# Shaping a minibinder against a Hyphobacterium NTF2 family protein

A phenylalanine in a target loop meets both a helix and a strand of the starting binder, making it a landmark of this site. The target is a nuclear transport factor 2 family protein from Hyphobacterium, and the binder has 91 residues. All structures and outcomes here are computed rather than measured, with binding predicted from how a model scores the interface.

Target: MKLLFSGLLFCLGCLWADTLAQDSTPSRQIADAWLTAYQAQDFDAARGLLTHESVFIDPTSFGRENFGEPINWTGADAIISGISSWGLAGAEYSFDRVYESPGRVIYDGSVLVTYQNGARYDFPIITIVTVADGHLVEHRDYTDFDGAVRLESN

Starting binder: MSEEKNYTLYYTASEKIRKKIKDKVEKFAEENGVEIFDIEKEDEDTDSISFAADKENLQKLSGTLMGMVMSELADEDDGEDLKINIKEVKQ

Predicted complex (target, then binder):
Amino acid sequence: MKLLFSGLLFCLGCLWADTLAQDSTPSRQIADAWLTAYQAQDFDAARGLLTHESVFIDPTSFGRENFGEPINWTGADAIISGISSWGLAGAEYSFDRVYESPGRVIYDGSVLVTYQNGARYDFPIITIVTVADGHLVEHRDYTDFDGAVRLESN
Amino acid sequence: MSEEKNYTLYYTASEKIRKKIKDKVEKFAEENGVEIFDIEKEDEDTDSISFAADKENLQKLSGTLMGMVMSELADEDDGEDLKINIKEVKQ
């Protein structure tokens, strides 16, 4: 009886291997590592994923209270300097949907931003992370600034 | 290569909030080597600061001001009436 199931188990093993491969793509792993570093404000880890050609952009930041040019930073130094200028303690994504393809992951949901003084905002957001050769190519945000919700401070 | 351009920051708020913005911008300018070349009172509730910055420093200033607005000024009584605008100055 167990030997008959061994033959079936081999066929299921092939299906099992295909299923396991779908859960952990190289592109998804790099994108998740970047987003984890970004969420933690871990600039050492973030810098390890950036190059001089990496881009951080938010086209929806243009015209938001007219503070100047929209967010569009190129290179590790500009990206780290720009993110750190916000004075965040951290960010926490909540994903409604995650779509992935070779070299790209789309995180659809919201981000809870906590400032160093404890102020907190929840932004509806789509974040698109493009990766190649083990590095970030582009972090692209589409942020619903008008839909932001101020939460009580911790 | 990023070229320096001239900008003017306009900000409309209560005197208390305008003082905080001015102090933040002056501290930013000192820390980042940004030249402030004019400070004006535009009308009763609006001040301006003119400065020279490259693209990187303009982006950092914008992030700094956004962080200040969201984390420091949002709880002020008249912080929700704050208006901030940065415009490029043409010759």
């Amino acid at each position: 009886m167990k030997l008959l199931f061994s033959g079936l188990l081999f066929c299921l093993g092939c299906l099992w291997a295909d299923t396991l491969a779908q859960d952990s793509t190289p592109s998804r792993q790099i994108a998740d590592a970047w987003l984890t570093a970004y969420q933690a404000q871990d600039f050492d880890a973030a810098r390890g994923l950036l190059t001089h050609e990496s881009v951080f952009i938010d086209p929806t930041s243009f015209g938001r209270e007219n503070f100047g040019e929209p967010i569009n930073w190129t290179g590790a130094d500009a990206i780290i300097s720009g993110i750190s200028s916000w004075g965040l303690a951290g960010a926490e994504y909540s994903f409604d949907r995650v779509y992935e393809s070779p070299g790209r992951v789309i995180y659809d949901g919201s981000v809870l931003v906590t400032y160093q003084n404890g102020a907190r905002y929840d932004f509806p957001i789509i974040t698109i992370v493009t990766v190649a050769d083990g590095h970030l190519v582009e972090h692209r945000d589409y942020t619903d600034f008008d839909g932001a919700v101020r939460l009580e401070s911790n | 290569m990023s070229e320096e351009k001239n900008y003017t920051l306009y900000y409309t708020a209560s005197e208390k909030i305008r003082k905080k913005i001015k102090d933040k911008v002056e501290k930013f300018a000192e820390e980042n080597g940004v030249e402030i070349f004019d400070i004006e009172k535009e009308d009763e509730d609006t001040d301006s600061i003119s400065f020279a910055a490259d693209k990187e420093n303009l982006q950092k200033l914008s992030g700094t001001l956004m962080g200040m607005v969201m984390s420091e000024l949002a709880d002020e009584d008249d912080g929700e009436d704050l208006k901030i605008n940065i415009k490029e100055v043409k010759q």

The binder's second helix runs from target Glu69 and Trp73, past Phe67, to Tyr115, Tyr121 and Phe123. Its fourth strand lies along target Asn66 and Phe67. Each variant is built on the incumbent, the best design so far, and compared with it. Replacements are always in the binder.

## 1. Gly63 to Asn, Asn85 to Ile

This pair is predicted to impair binding severely. Helical Gly63 grazes target Ser85 and Trp86, while strand residue Asn85 rests on target Asn66. The variant has no reliable docked structure. A side chain at 63 may crowd the target, but the two effects cannot be separated.

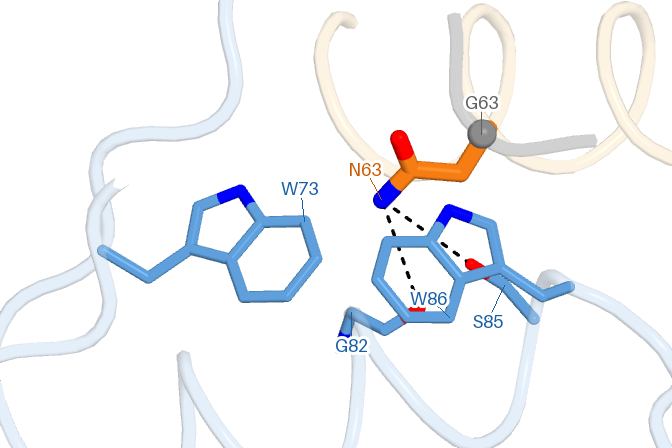
Gly63 to Asn near target Trp73, Gly82, Ser85 and Trp86, with the old side chain gray, the new one orange and target residues blue. The close-ups each come from a single predicted structure, whose polar contacts are dashed; the description keeps to bonds found in a majority of the models.

## 2. Met70 to Ser, Ile86 to Arg

The variant is far inferior by the score, and its placement is uncertain. Helical Met70 normally nestles against target Tyr115, Tyr121 and Phe123, a greasy surface that serine is probably too short and polar to cover. Ile86, whose backbone pairs with target Asn66, gains a charge that could also contribute.

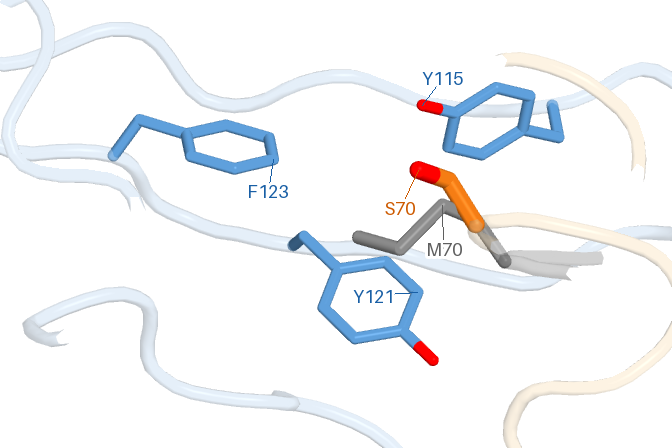
Met70 to Ser beside target Tyr115, Tyr121 and Phe123.

## 3. Glu56 to Leu

This replacement is predicted to improve binding. On the second helix, glutamate only skims target Ala78 and Ser81, whereas leucine settles against Ala78. A nonpolar side chain plausibly suits alanine's methyl group better than a carboxylate does. Leu56 enters the incumbent.

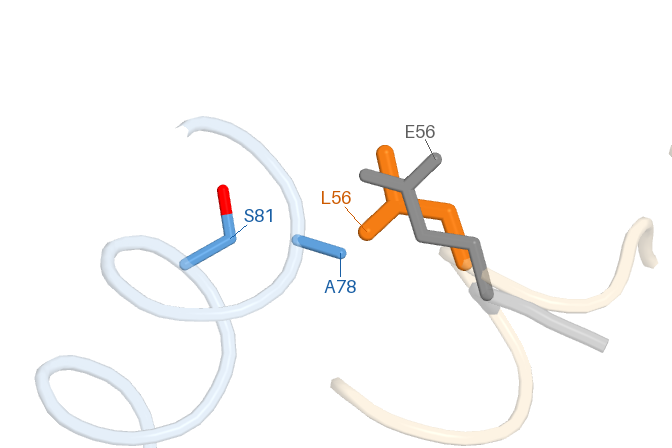
Glu56 to Leu beside target Ala78 and Ser81.

## 4. Ile84 to Thr

Predicted binding is essentially unchanged. Threonine keeps this strand position against target Phe67, pairs backbones with target Glu65 and hydrogen-bonds to the backbone of target Gly68. Binder Ser62 gains a bond to the target Glu69 backbone, but binder Ile86 leaves Phe67. The gains and loss may cancel, and the incumbent stays.

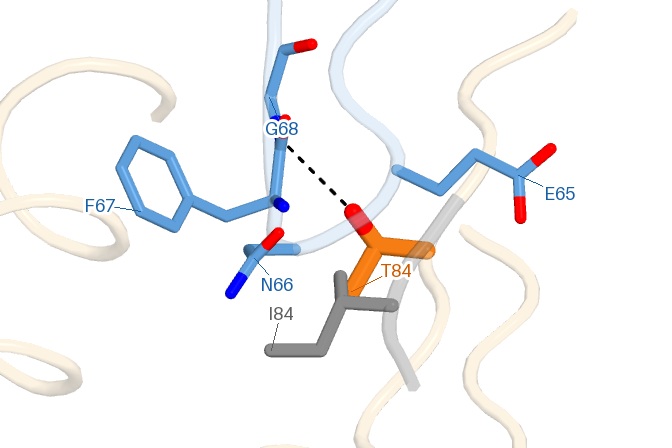
Ile84 to Thr along target Glu65, Asn66, Phe67 and Gly68.

## 5. Ala74 to Arg, Ile86 to Tyr

Together these are predicted to diminish binding sharply. Ala74, on the helix, sits at the edge of target Tyr121 and Arg150, and Ile86 leans on target Phe67. No dependable complex emerges. The new arginine might repel Arg150, or either larger side chain might lack room.

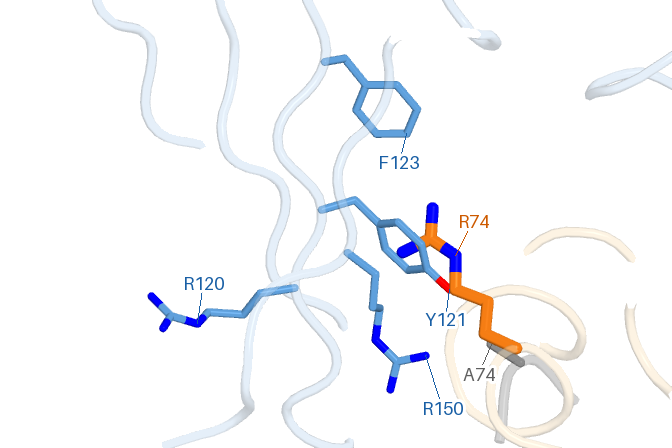
Ala74 to Arg, overlaid on the earlier design's pose, near target Arg120, Tyr121, Phe123 and Arg150.

## 6. Ser71 to His, Ala74 to Leu

By the score, this variant is greatly inferior. Helical Ser71 lies against target Tyr115 and makes a backbone hydrogen bond with target Asn117. With both it and Ala74 enlarged, the model cannot place the binder with confidence, suggesting that this end of the helix needs a close approach.

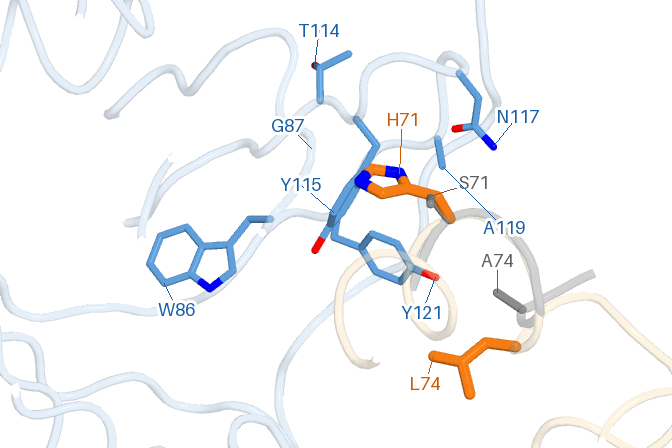
Ser71 to His and Ala74 to Leu, overlaid on the earlier design's pose, near target Trp86, Tyr115, Asn117, Ala119 and Tyr121.

## 7. Lys60 to Asn, Val69 to Ala

These two helix replacements are predicted to boost binding. Lys60 merely rests on target Ser81, while asparagine also hydrogen-bonds to it. Alanine at 69 packs against target Phe67, which valine only brushed, and binder Gln59 gains a bond to the target Ala78 backbone. Shorter side chains may let the helix seat better, though neither can claim the credit alone. Both are carried forward.

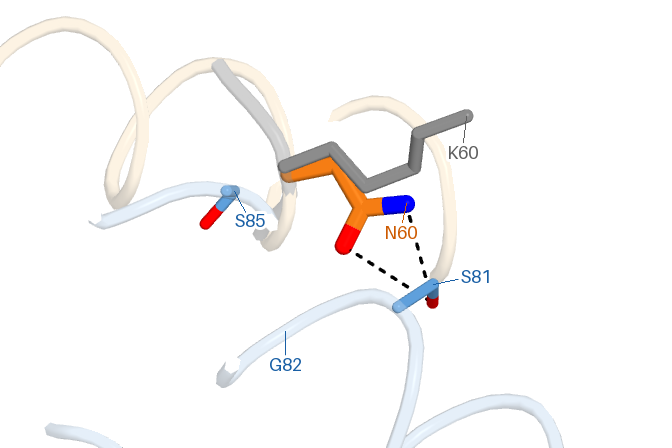
Lys60 to Asn beside target Ser81, Gly82 and Ser85.

## 8. Leu58 to Glu, Met70 to Tyr

A large predicted impairment of binding follows. Tyrosine keeps Met70's aromatic partners and its backbone bond to target Tyr121. Glutamate at helix position 58 loses leucine's light touch on target Glu69, and binder Gln59 loses its bond to target Ala78. Charge repulsion or tyrosine's bulk could be responsible, but these modest contact changes do not explain so large a drop.

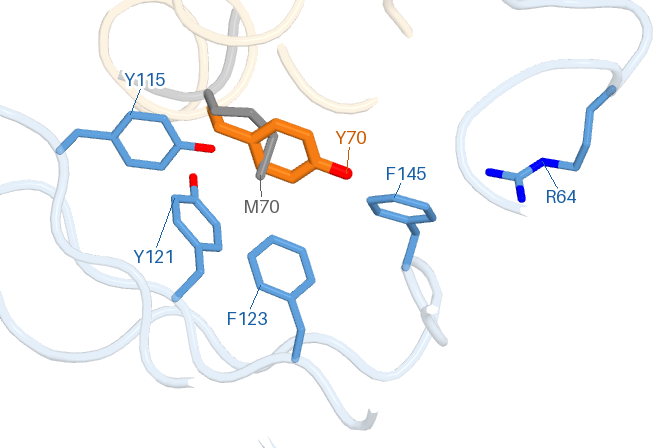
Met70 to Tyr among target Arg64, Tyr115, Tyr121, Phe123 and Phe145.

## 9. Ser71 to Thr, Asn85 to Gln

The variant is inferior by the score. Threonine touches target Tyr115 and Asn117 but lacks the backbone bond to Asn117. Asn85 pairs backbones with target Asn66 in the incumbent, whereas glutamine only skims that loop. Even an added carbon at each position seems enough to disturb the backbone geometry.

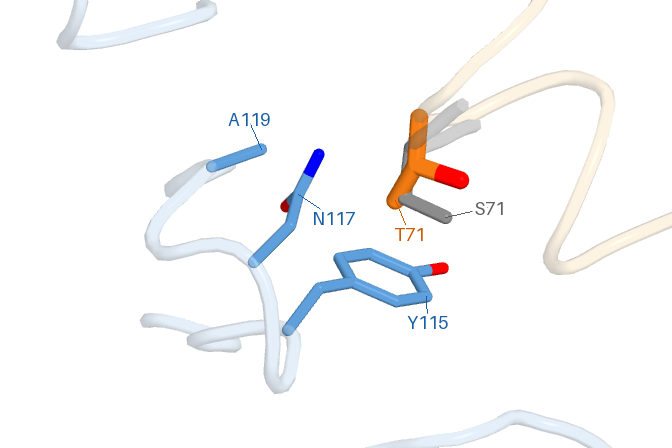
Ser71 to Thr beside target Tyr115, Asn117 and Ala119.

## 10. Gln59 to Phe, Ser71 to Tyr

Binding is predicted to diminish greatly, with no trustworthy pose to inspect. Helical Gln59 both lies on target Trp73 and bonds to the target Ala78 backbone, and a phenyl ring cannot supply such a bond. Tyrosine may also be too large for Ser71's place against target Tyr115.

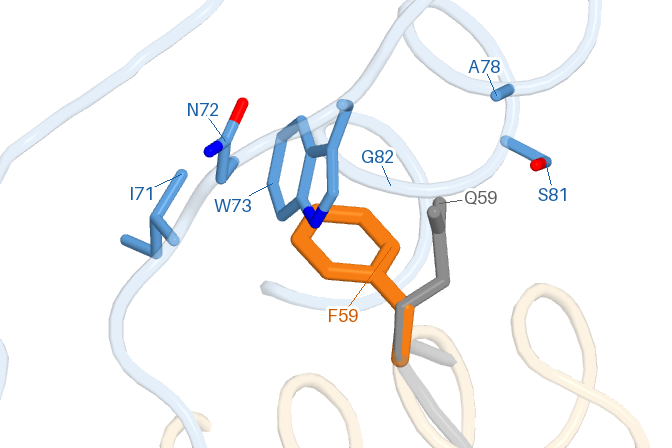
Gln59 to Phe, overlaid on the earlier design's pose, near target Trp73, Ala78, Ser81 and Gly82.

## 11. Gly67 to Leu, Ile84 to Met

This combination is far inferior by the score. Helical Gly67 passes close to target Trp86 and Tyr115, and Ile84 contacts target Phe67. The variant finds no convincing docked position, perhaps because leucine fills space that these target rings need.

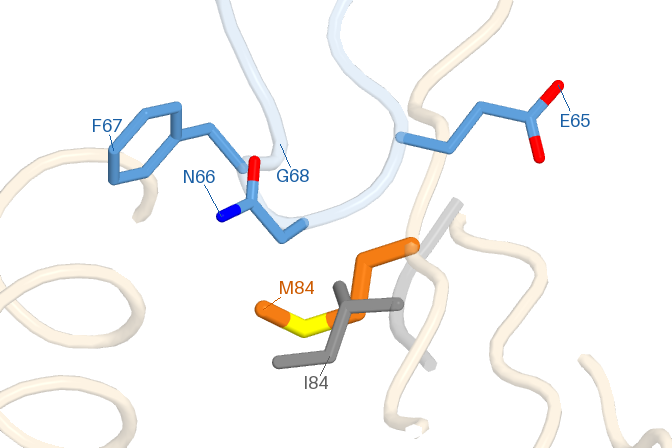
Ile84 to Met along target Glu65, Asn66, Phe67 and Gly68.

## 12. Ala69 to Gly, Ile84 to Met

The score is about level, so the incumbent remains. Glycine gives up alanine's contact with target Phe67, while methionine preserves isoleucine's. Because Met84 is tolerated here, Leu67 becomes the likelier cause of the previous result.

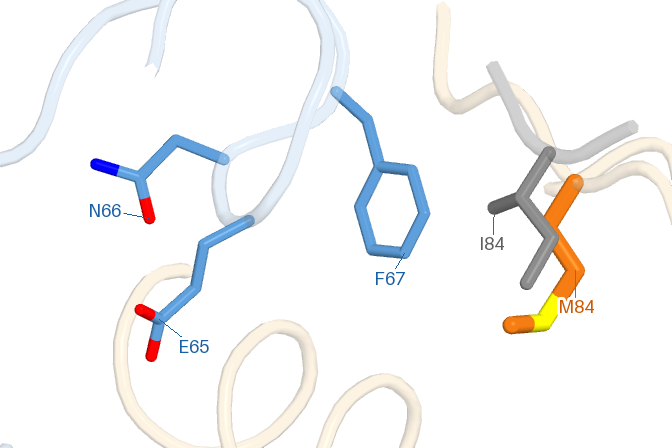
Ile84 to Met beside target Glu65, Asn66 and Phe67.

## 13. Ala74 to Gln, Asp75 to Glu

The model predicts that these strongly impair binding. In the loop after the helix, glutamate retains Asp75's salt bridge to target Arg150. Gln74 grazes target Tyr121 but no longer Arg150, and binder Leu58 gains contact with target Glu69. The contacts leave the drop unexplained, although it fits the earlier variants that enlarge Ala74.

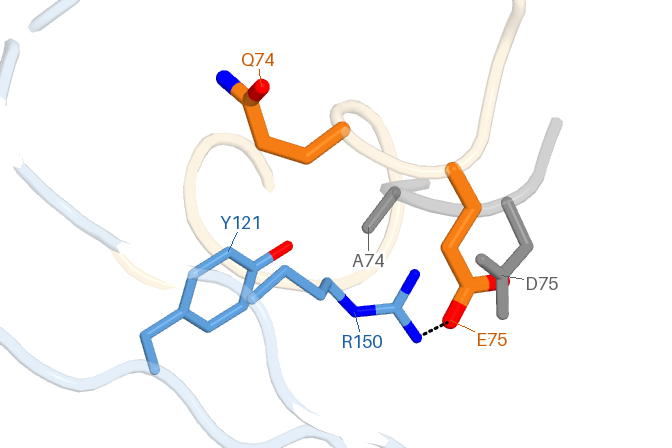
Ala74 to Gln and Asp75 to Glu near target Tyr121 and Arg150.

## 14. Met70 to Val, Asn85 to Ile

Here the score marks the variant as much inferior. Valine holds target Tyr115 and Tyr121 but misses Phe123. Ile85 loses the backbone pairing with target Asn66, and binder Ile84 leaves target Phe67. New contacts from binder Leu58 and Ser62 to target Glu69 apparently cannot offset disruption of both helix and strand.

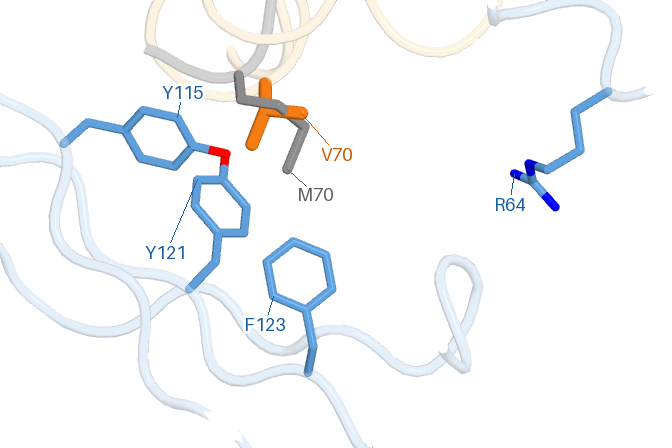
Met70 to Val among target Arg64, Tyr115, Tyr121 and Phe123.

## 15. Lys83 to His, Asn85 to Leu

These strand replacements are predicted to diminish binding. Where lysine brushed target Glu65, histidine hydrogen-bonds to it and packs against it and target Asn66. Binder Leu58 and Ser62 again engage target Glu69. However, Leu85 has no lasting contact and binder Ile84 slips off target Phe67, so the strand may lose more than it gains.

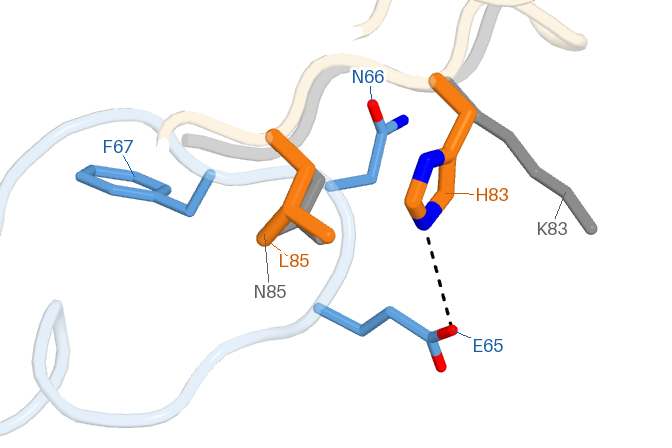
Lys83 to His and Asn85 to Leu along target Glu65, Asn66 and Phe67.

## 16. Met66 to Arg, Ile84 to His

This variant is superior by the score. On the helix, arginine keeps methionine's contact with target Phe67 and also reaches target Phe145; its long chain and flat charged tip plausibly suit aromatic rings. His84 trades Phe67 for packing and a backbone bond with target Asn66. Binder Leu58 and Ser62 engage target Glu69 too. Both replacements are kept, their separate contributions unknown.

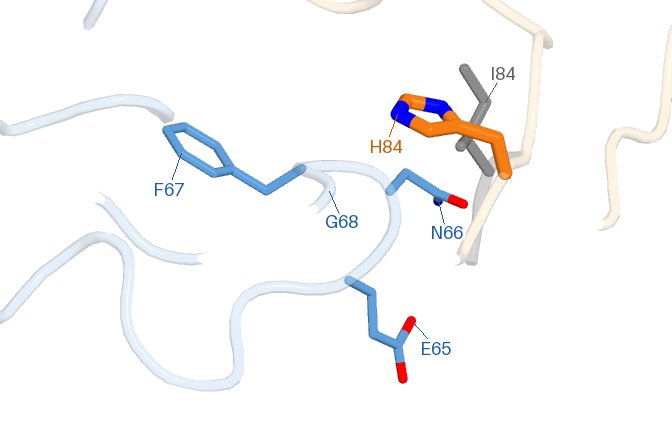
Ile84 to His along target Glu65, Asn66, Phe67 and Gly68.

## The resulting design

Variant 16 is the best overall, carrying Leu56, Asn60, Arg66, Ala69 and His84. It is far superior to the start by the score, and its interface is confidently predicted.

Final binder: MSEEKNYTLYYTASEKIRKKIKDKVEKFAEENGVEIFDIEKEDEDTDSISFAADKLNLQNLSGTLRGMAMSELADEDDGEDLKHNIKEVKQ

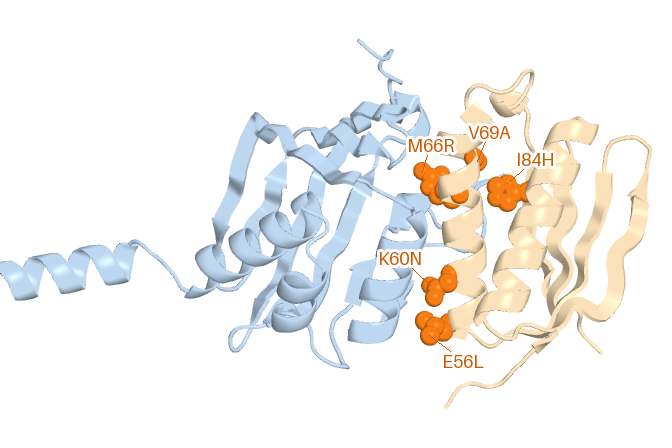
The final complex, with the target pale blue, the binder pale orange and side chains that differ from the start as orange spheres.

## What the target wants

The predictions favor a closely seated helix. It carries nonpolar Leu56 against target Ala78, hydrogen-bonding Gln59 and Asn60 at target Ala78 and Ser81, and Leu58 and Ser62 at target Glu69. Further along, long Arg66 spans target Phe67 and Phe145, flexible Met70 covers target Tyr115 and Tyr121, and acidic Asp75 meets target Arg150. The binder's strand is favored when it keeps a backbone bond to target Asn66, with position 84 accepting varied side chains.

The predictions argue against enlarging binder Gly63, Gly67, Ser71 or Ala74, and against replacing Met70, Asn85 or Ile86. These cautions all come from paired replacements, so each is provisional. Extra contacts alone do not guarantee better predicted binding.